A Nanobody Against Ketopantoate Hydroxymethyltransferase: Predict Each Mutation

The target is ketopantoate hydroxymethyltransferase from Brevibacillus, possibly a single domain of it.

Target sequence, numbered from its first residue: MLTDHLLEGQANALESAFYSAEVELDDKIVPVSLLKIRQSVDKVTFLIRLSASMTGIVTKCIVKDVNGQVVWEDCLQMEKPNREITLSIPIELQWKAGE

Starting nanobody, also numbered straight along the chain rather than by an antibody scheme: QVQLQESGGGLVQAGGSLRLSCAASGGTSSIAALAWFRQAPGKAREFAAGILWNVAFTDYEDSVKGRFTISRDNAKNTMYLQMNSLKPEDTAVYYCAAQLIGDVIYIGFPGYYDYWGKGTQVTVSS

The predicted pose of the binder on its target:
């Protein structure tokens, strides 16, 4: 059974890997806010916030690590209104024996 | 299927307060987010406030920030909207909406809400 110490270490690493966020808005890459909420030793939620002034069609949401490598992405077709929008990415770490 | 029932709407004088409730039933363990949207006569439905169900995060449309407070009581599967300092421009039908668990939760985007209540009228007289 993995201890809370090891699972906490893996959640810390995940938080570090989610370094910055961007969206593709009207075919242009634009930086957006990335927030992190640690719920427990093995659960973290990432929030991506698109400011009110950002309007247009969002076609991709991207998270990169400190080296600029893509670590998470979602393809979408969202007409962004003239108000703040928040995307929530809830992640729970778990280990399955025998897989 | 999730079912949503709004209550607490009514007529109130400008500067007054109302508290809306949204009771959720049927499959509520799969709810990831709840929100209030509002629609004034002749206008598009707009986001007012939203809350993540299992994470301490709330979000508000700028025109209601500081006046409206969204909250939840998970034991009762109920979301609340406390509306203070009401203005005539707050007059609208207020809708409760639920978004189910998924890989990504889009709090303020109505197209991602799967279930909607029938709405409750809020009228603010000058």
């Amino acid at each position: 059974m993995l201890t809370d110490h090891l699972l906490e270490g893996q959640a810390n690493a995940l938080e570090s890997a989610f370094y910055s966020a961007e969206v593709e808005l009207d075919d242009k890459i634009v930086p957006v806010s990335l927030l992190k909420i640690r719920q427990s030793v093995d659960k973290v939620t990432f929030l991506i916030r698109l400011s009110a002034s950002m309007t247009g069609i969002v076609t991709k949401c991207i998270v990169k690590d400190v080296n600029g490598q893509v670590v998470w992405e979602d393809c979408l077709q969202m007409e962004k209104p003239n108000r703040e929008i928040t995307l929530s990415i809830p992640i729970e770490l778990q280990w399955k024996a025998g897989e | 299927q999730v079912q949503l029932q709004e209550s607490g709407g009514g007529l109130v004088q400008a500067g007054g307060s109302l508290r809306l409730s949204c009771a959720a039933s049927g499959g509520t363990s799969s709810i990831a987010a709840l929100a209030w949207f509002r629609q004034a006569p002749g206008k598009a439905r707009e986001f007012a406030a939203g809350i993540l169900w299992n994470v301490a995060f709330t979000d508000y449309e700028d025109s209601v920030k500081g006046r409206f407070t969204i909250s939840r009581d998970n034991a009762k599967n109920t979301m609340y909207l406390q509306m203070n300092s009401l203005k005539p421009e707050d007059t609208a039908v207020y809708y409760c909406a639920a978004q189910l668990i998924g890989d990504v939760i889009y709090i303020g985007f109505p197209g991602y809400y799967d279930y909607w209540g029938k709405g409750t009228q809020v009228t603010v007289s000058s």

Every structure and every effect described here is computed: the effects come from an interface score given by a structure prediction model, and no experiment has confirmed them.

The first variant carries F57D and D59S, both in CDR2 of the binder. How does it compare with the parent, meaning the best design so far?

Result: It is inferior by the score, so the parent stays. In the parent, Phe57 packs on target Leu47, Arg49 and Thr86. Asp59 forms a salt bridge with target Arg49 and a hydrogen bond to Thr86, though it also lies near the like charge of Glu84. The variant has no reliably modelled pose, so its new contacts can't be read. A likely reason is that a charged aspartate at 57 suits apolar Leu47 poorly, but the two mutations aren't separated.

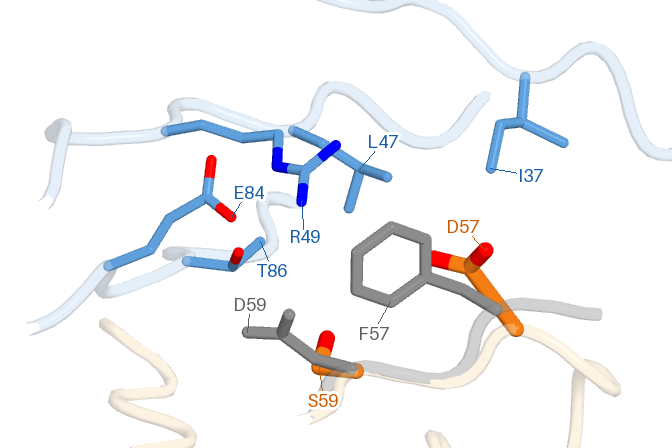
F57D and D59S, with the old side chains in gray, the new ones in orange and target residues including Leu47, Arg49, Glu84 and Thr86 in blue, the variant laid onto the earlier design's pose. Dashes in these pictures mark polar contacts in a single prediction; the description keeps to bonds found in a majority of the models.

Next come F57H in CDR2 and Y106S in CDR3. Does this pair help or hurt?

Result: It is expected to hurt, and the parent is kept. Phe57 has the contacts already described, while Tyr106 packs on target Leu76, Met78 and Leu87 and hydrogen-bonds to Asp74. Again the model is unsure where the variant sits. Both mutations swap a large aromatic side chain for a smaller, more polar one, which probably gives up apolar contact. Which swap matters more is unknown.

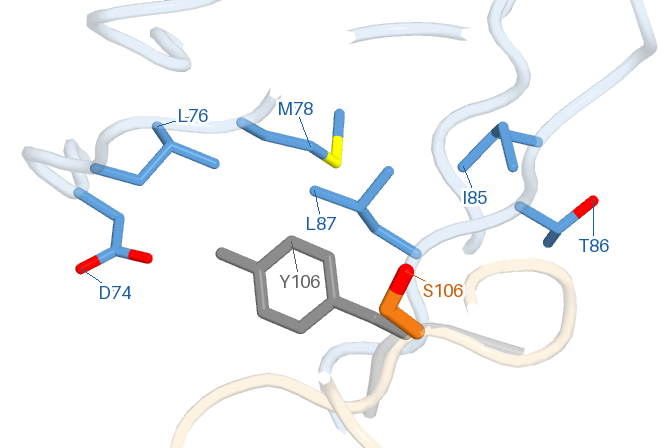
Y106S beside target residues including Asp74, Leu76, Met78 and Leu87, with the variant laid onto the earlier design's pose.

What if two apolar CDR3 side chains are cut back, with V104G and F109S?

Result: The score barely moves: the variant is about level with the parent, which is retained. Val104 packs on target Trp72 and Leu87, and Phe109 on Met78. Removing both would be expected to cost apolar contact, yet no clear loss appears. With no dependable pose for the variant, the contacts don't explain why.

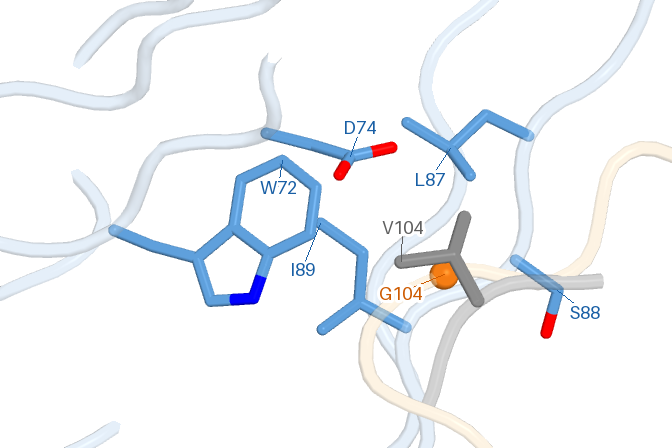
V104G beside target residues including Trp72, Asp74 and Leu87.

Three mutations now come together: L52A and N54S in CDR2, and V104F in CDR3. Where does this variant land?

Result: It is neither clearly superior nor clearly inferior, so the parent remains. Leu52 packs on target Ser88, the backbone of Asn54 hydrogen-bonds to Gln39, and Val104 touches Trp72 and Leu87. The variant's placement is too uncertain to show what replaces these contacts. A gain from the larger Phe104 could be offset by a loss from the smaller Ala52, but that is only a possibility, since nothing here isolates either.

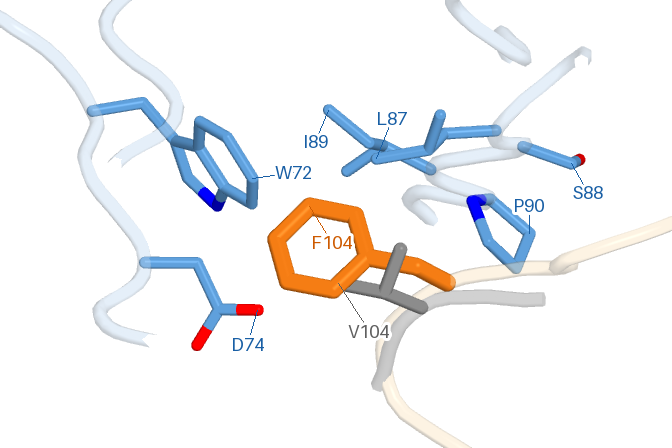
V104F beside target residues including Trp72, Leu87 and Ile89, with the variant laid onto the earlier design's pose.

Consider N54R in CDR2 with F109L in CDR3. What does the score say?

Result: The variant is far superior, and both mutations are carried into a new parent. Leu109 keeps the contact with target Met78 and adds Pro81 and Ile85. Arg54 makes only marginal contact with Gln39, where Asn54 had a backbone hydrogen bond, and Asp59 loses its salt bridge with Arg49. The gain therefore comes despite some lost polar contacts. Leucine, smaller than phenylalanine but still apolar, seems to suit this apolar patch, although the pair doesn't prove that F109L deserves the credit.

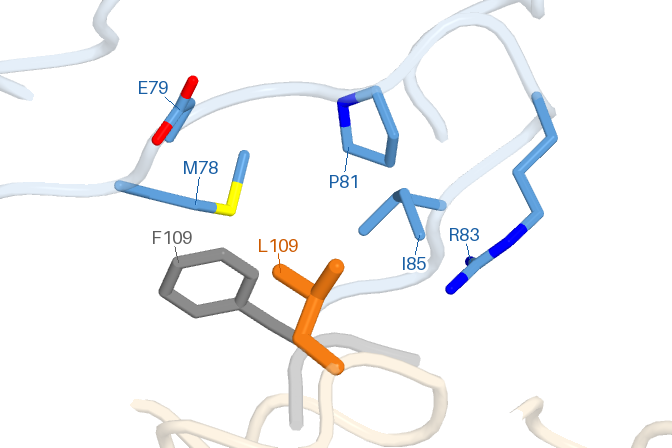
F109L beside target residues including Met78, Pro81 and Ile85.

From this new parent, I105V and Y112M both alter CDR3. Is the variant better or worse?

Result: It is inferior by the score and isn't adopted. Ile105 pairs backbone to backbone with target Ser88, and its side chain packs on Ser88 and Pro90. Val105 keeps the pairing but loses the packing, which fits its being one carbon shorter. Tyr112 has only light contact with Gln77 and Met78, and Met112 has no lasting contact at all. A new contact between binder Glu61 and target Arg83 doesn't make up the difference. The shorter side chain at 105 may be part of the cause.

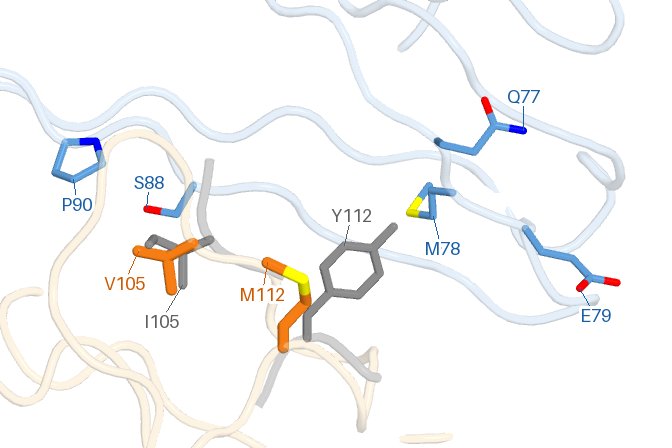
I105V and Y112M beside target residues including Gln77, Met78, Ser88 and Pro90.

Now G102S and L109Y, again both in CDR3. Would you expect a gain?

Result: This variant is predicted to hurt, so the parent holds. Tyr109 still packs on target Met78 and its side chain gains a hydrogen bond to the backbone of Glu79, but the contacts with Pro81 and Ile85 go. Gly102 had only a glancing contact with Pro90, and Ser102 has none that lasts. Elsewhere, Val55 gains Thr45 while Tyr106 loses Met78. One new hydrogen bond probably doesn't repay the lost apolar contact, though G102S may contribute too.

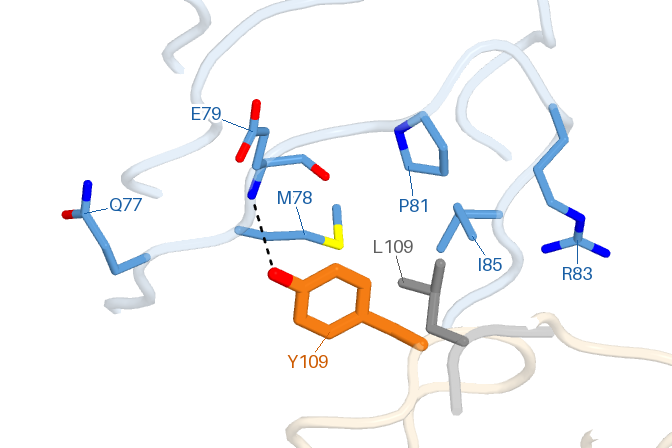
L109Y beside target residues including Met78, Glu79, Pro81 and Ile85.

A56P in CDR2 and G111D in CDR3 change two positions that have no steady contact with the target. Do they matter?

Result: They are expected to help, and the variant becomes the parent. Pro56 makes a slight contact with target Ile37, Asp111 still touches nothing, and nearby Val55 gains contact with Thr45. These changes are small beside a plain improvement, so the contacts explain it only in part. Proline restricts the backbone, which might steady the CDR2 loop, but the contacts don't test that and the two mutations aren't separated.

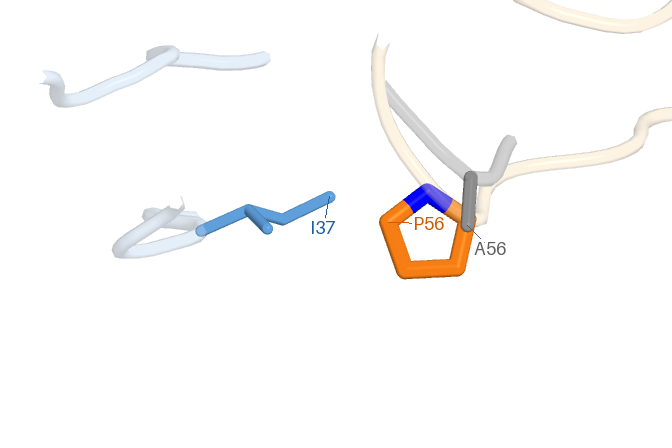
A56P beside target residue Ile37.

In CDR3, I107L is now joined by L109Y. How does the variant fare?

Result: It is far inferior by the score, and the parent is unchanged. Leu107 keeps the backbone pairing with target Thr86 but not the side-chain packing on it. Tyr109 holds Met78 and hydrogen-bonds through its side chain to the backbone of Glu79, again without Pro81 and Ile85. Tyr106 gains a hydrogen bond to Asp74 but loses Met78. The likeliest reading is that the new polar contacts don't offset the lost packing; the share due to each mutation is unknown.

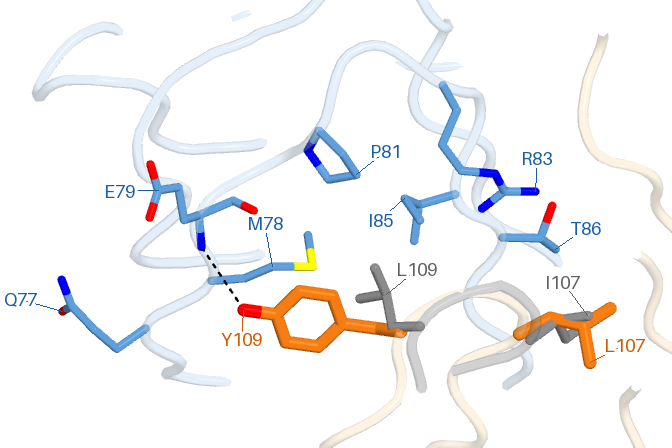
L109Y and I107L beside target residues including Met78, Glu79, Pro81, Ile85 and Thr86.

V55F and P56R in CDR2 are combined with Y106H in CDR3. What follows?

Result: The variant is inferior, and the parent stays in place. The whole binder takes up a different predicted pose. Phe55 leaves target Ile37, Gln39 and Thr45 for Leu35 and Arg49. Arg56 has no steady contact, and His106 packs on Arg38 instead of Leu76, Met78 and Leu87. Losing tyrosine's apolar contacts at 106 may contribute, but with three mutations and a shifted pose, no single cause can be picked out.

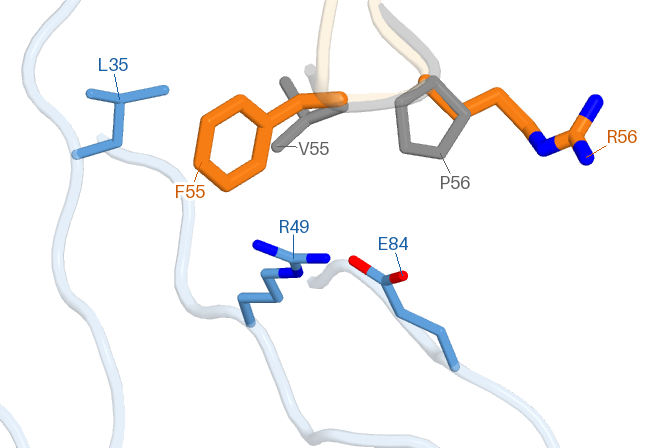
V55F and P56R beside target residues Leu35, Arg49 and Glu84, with the old binder laid onto the new pose.

The next CDR3 pair is V104I and L109Y. Does it improve on the parent?

Result: No, it is expected to hurt badly, and it is dropped. Yet the contacts look richer. Ile104 keeps target Trp72 and adds Asp74 and Leu87, while Tyr109 keeps Met78, Pro81 and Ile85, adds Glu79 and hydrogen-bonds through its side chain to that residue's backbone. The listed contacts don't explain the large drop. It is a useful caution: more contacts need not mean a better predicted interface.

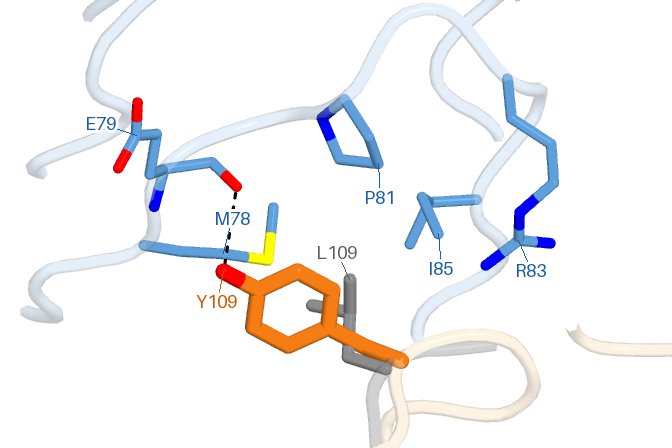
L109Y beside target residues including Met78, Glu79, Pro81 and Ile85.

Here D59K in CDR2 joins V104F and G108E in CDR3. What is the combined effect?

Result: The variant is superior by the score, and all three mutations enter the new parent. Lys59 forms a salt bridge with target Glu84, where Asp59 had been close to a like charge, and hydrogen-bonds to Thr86; the old bridge to Arg49 is gone. Phe104 reaches Cys61, Trp72, Asp74, Leu76, Leu87 and Ile89, far more than Val104 did. Glu108 packs on Arg83, Ile85 and Thr86, and its side chain hydrogen-bonds to Thr86. Better charge matching and a larger apolar surface plausibly both help, but the gain belongs to the trio.

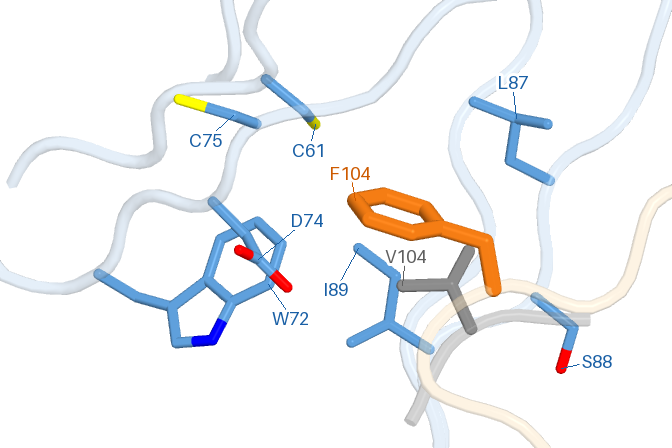
V104F beside target residues including Cys61, Trp72, Leu87 and Ile89.

I101R, I105L and E108G all fall in CDR3. What happens when they are made together?

Result: The variant is far inferior, so the parent stands. Ile101 has no steady target contact, whereas Ile105 pairs with and packs on target Ser88, and Glu108 has the contacts just described. The model can't settle on a pose for the variant. Glycine has no side chain with which to replace Glu108's contacts, a probable part of the loss, but three mutations are mixed here.

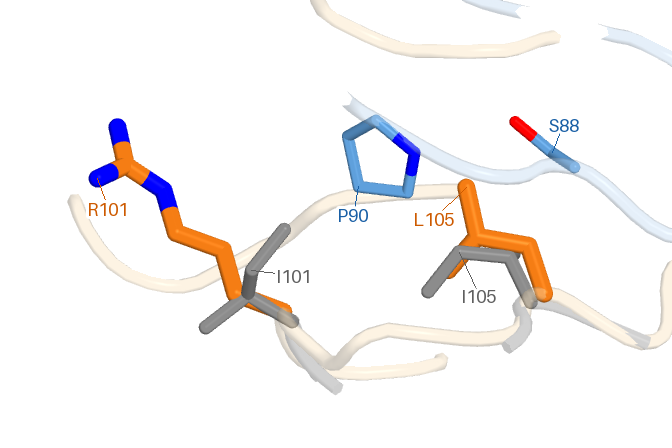
I105L and I101R beside target residues Ser88 and Pro90, with the variant laid onto the earlier design's pose.

Keep Ile105 and make only I101R and E108G. Does the result change?

Result: The variant is still predicted to be much worse, and the parent is kept. A large drop therefore doesn't require I105L. Once more the pose is unreliable. Losing Glu108's contacts with target Arg83, Ile85 and Thr86 remains a reasonable explanation, although the new positive charge at 101 can't be ruled out.

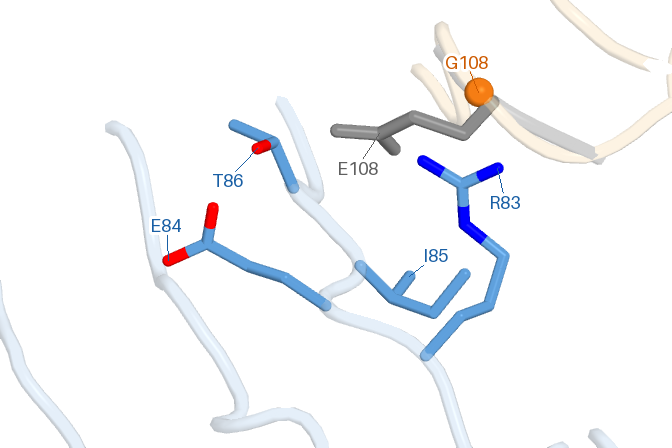
E108G beside target residues Arg83, Glu84, Ile85 and Thr86, with the variant laid onto the earlier design's pose.

Now keep Ile101 and make I105L with E108G. Better, worse or level?

Result: Far worse by the score, leaving the parent as it was. So a large drop doesn't require I101R either. Leucine is the same size as isoleucine but branches differently, which might disturb the fit at target Ser88. No trustworthy pose is available to check that, and E108G is again present.

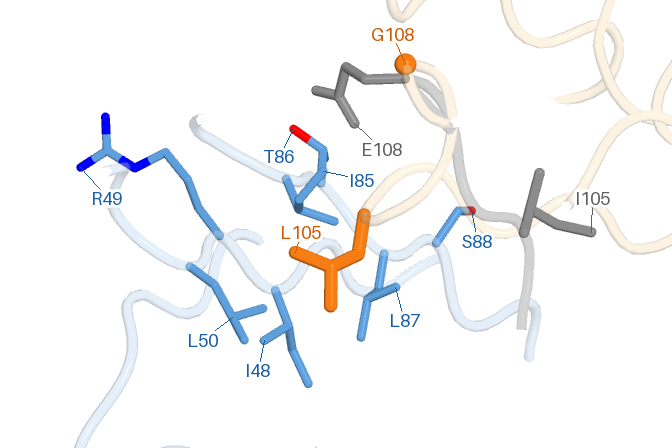
I105L and E108G beside target residues including Ile85, Thr86, Leu87 and Ser88, with the variant laid onto the earlier design's pose.

Finally, G102E is paired with E108G in CDR3. Can a glutamate at 102 stand in for the one at 108?

Result: Apparently not: the variant is greatly inferior, and the parent is retained. Gly102 only grazes target Pro90, well apart from Glu108's partners, and the variant's own contacts can't be read with confidence. E108G is common to this variant and the three before it, which makes the loss of Glu108 the simplest shared explanation, though it is never tested alone.

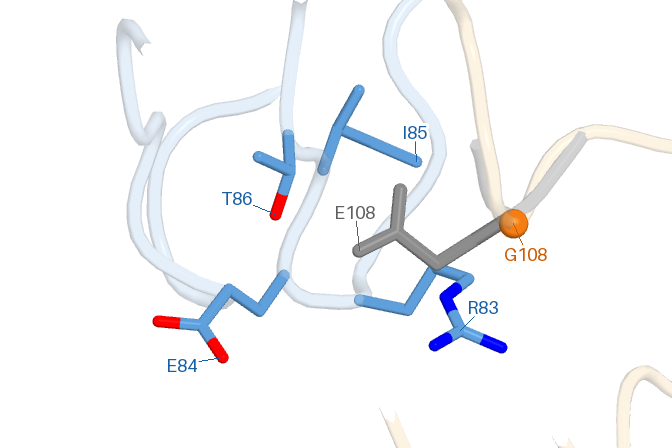
E108G beside target residues Arg83, Glu84, Ile85 and Thr86, with the variant laid onto the earlier design's pose.

The overall best is therefore the parent that gained D59K, V104F and G108E, on top of N54R, F109L, A56P and G111D. It is predicted to be far superior to the starting design, with moderate confidence in its interface. Its sequence: QVQLQESGGGLVQAGGSLRLSCAASGGTSSIAALAWFRQAPGKAREFAAGILWRVPFTKYEDSVKGRFTISRDNAKNTMYLQMNSLKPEDTAVYYCAAQLIGDFIYIELPDYYDYWGKGTQVTVSS

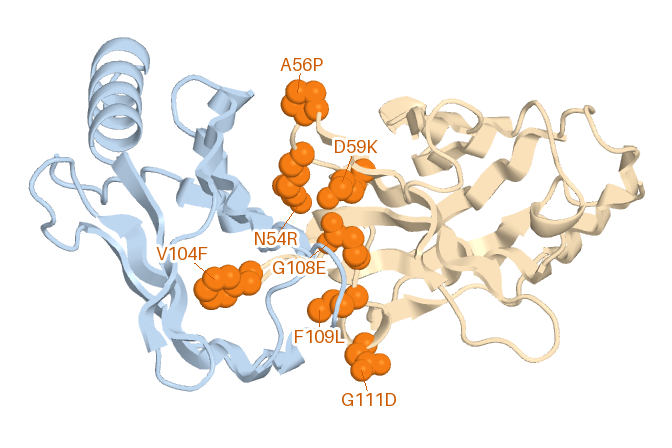
The whole final complex, with the target in pale blue, the binder in pale orange and the side chains that differ from the start as orange spheres.

What does this target want from a binder? The predictions favor apolar side chains in the middle of CDR3. Phe104 covers Trp72, Leu87 and Ile89, although V104F made no clear difference when combined with L52A and N54S. Leu109 suits Met78, Pro81 and Ile85; tyrosine there appears only in losing variants, always with a partner. Tyr106 is worth keeping, since serine and histidine both occur in inferior combinations.

Ile105 and Ile107 pair their backbones with Ser88 and Thr86. The predictions favor isoleucine at both, with the caution that each replacement was tested alongside another mutation.

Charge should match at the edges. Lys59 faces Glu84, while Glu108 and Glu61 face Arg83. Avoid glycine at 108, and avoid placing like charges together; binder Asp103 still lies close to target Asp74, a spot no variant tests.

In CDR2, the predictions favor an aromatic Phe57 over aspartate or histidine, and a compact Val55 near Ile37, Gln39 and Thr45. Arg54, Pro56 and Asp111 belong to improved designs, but they touch the target little or not at all, so their value is less certain.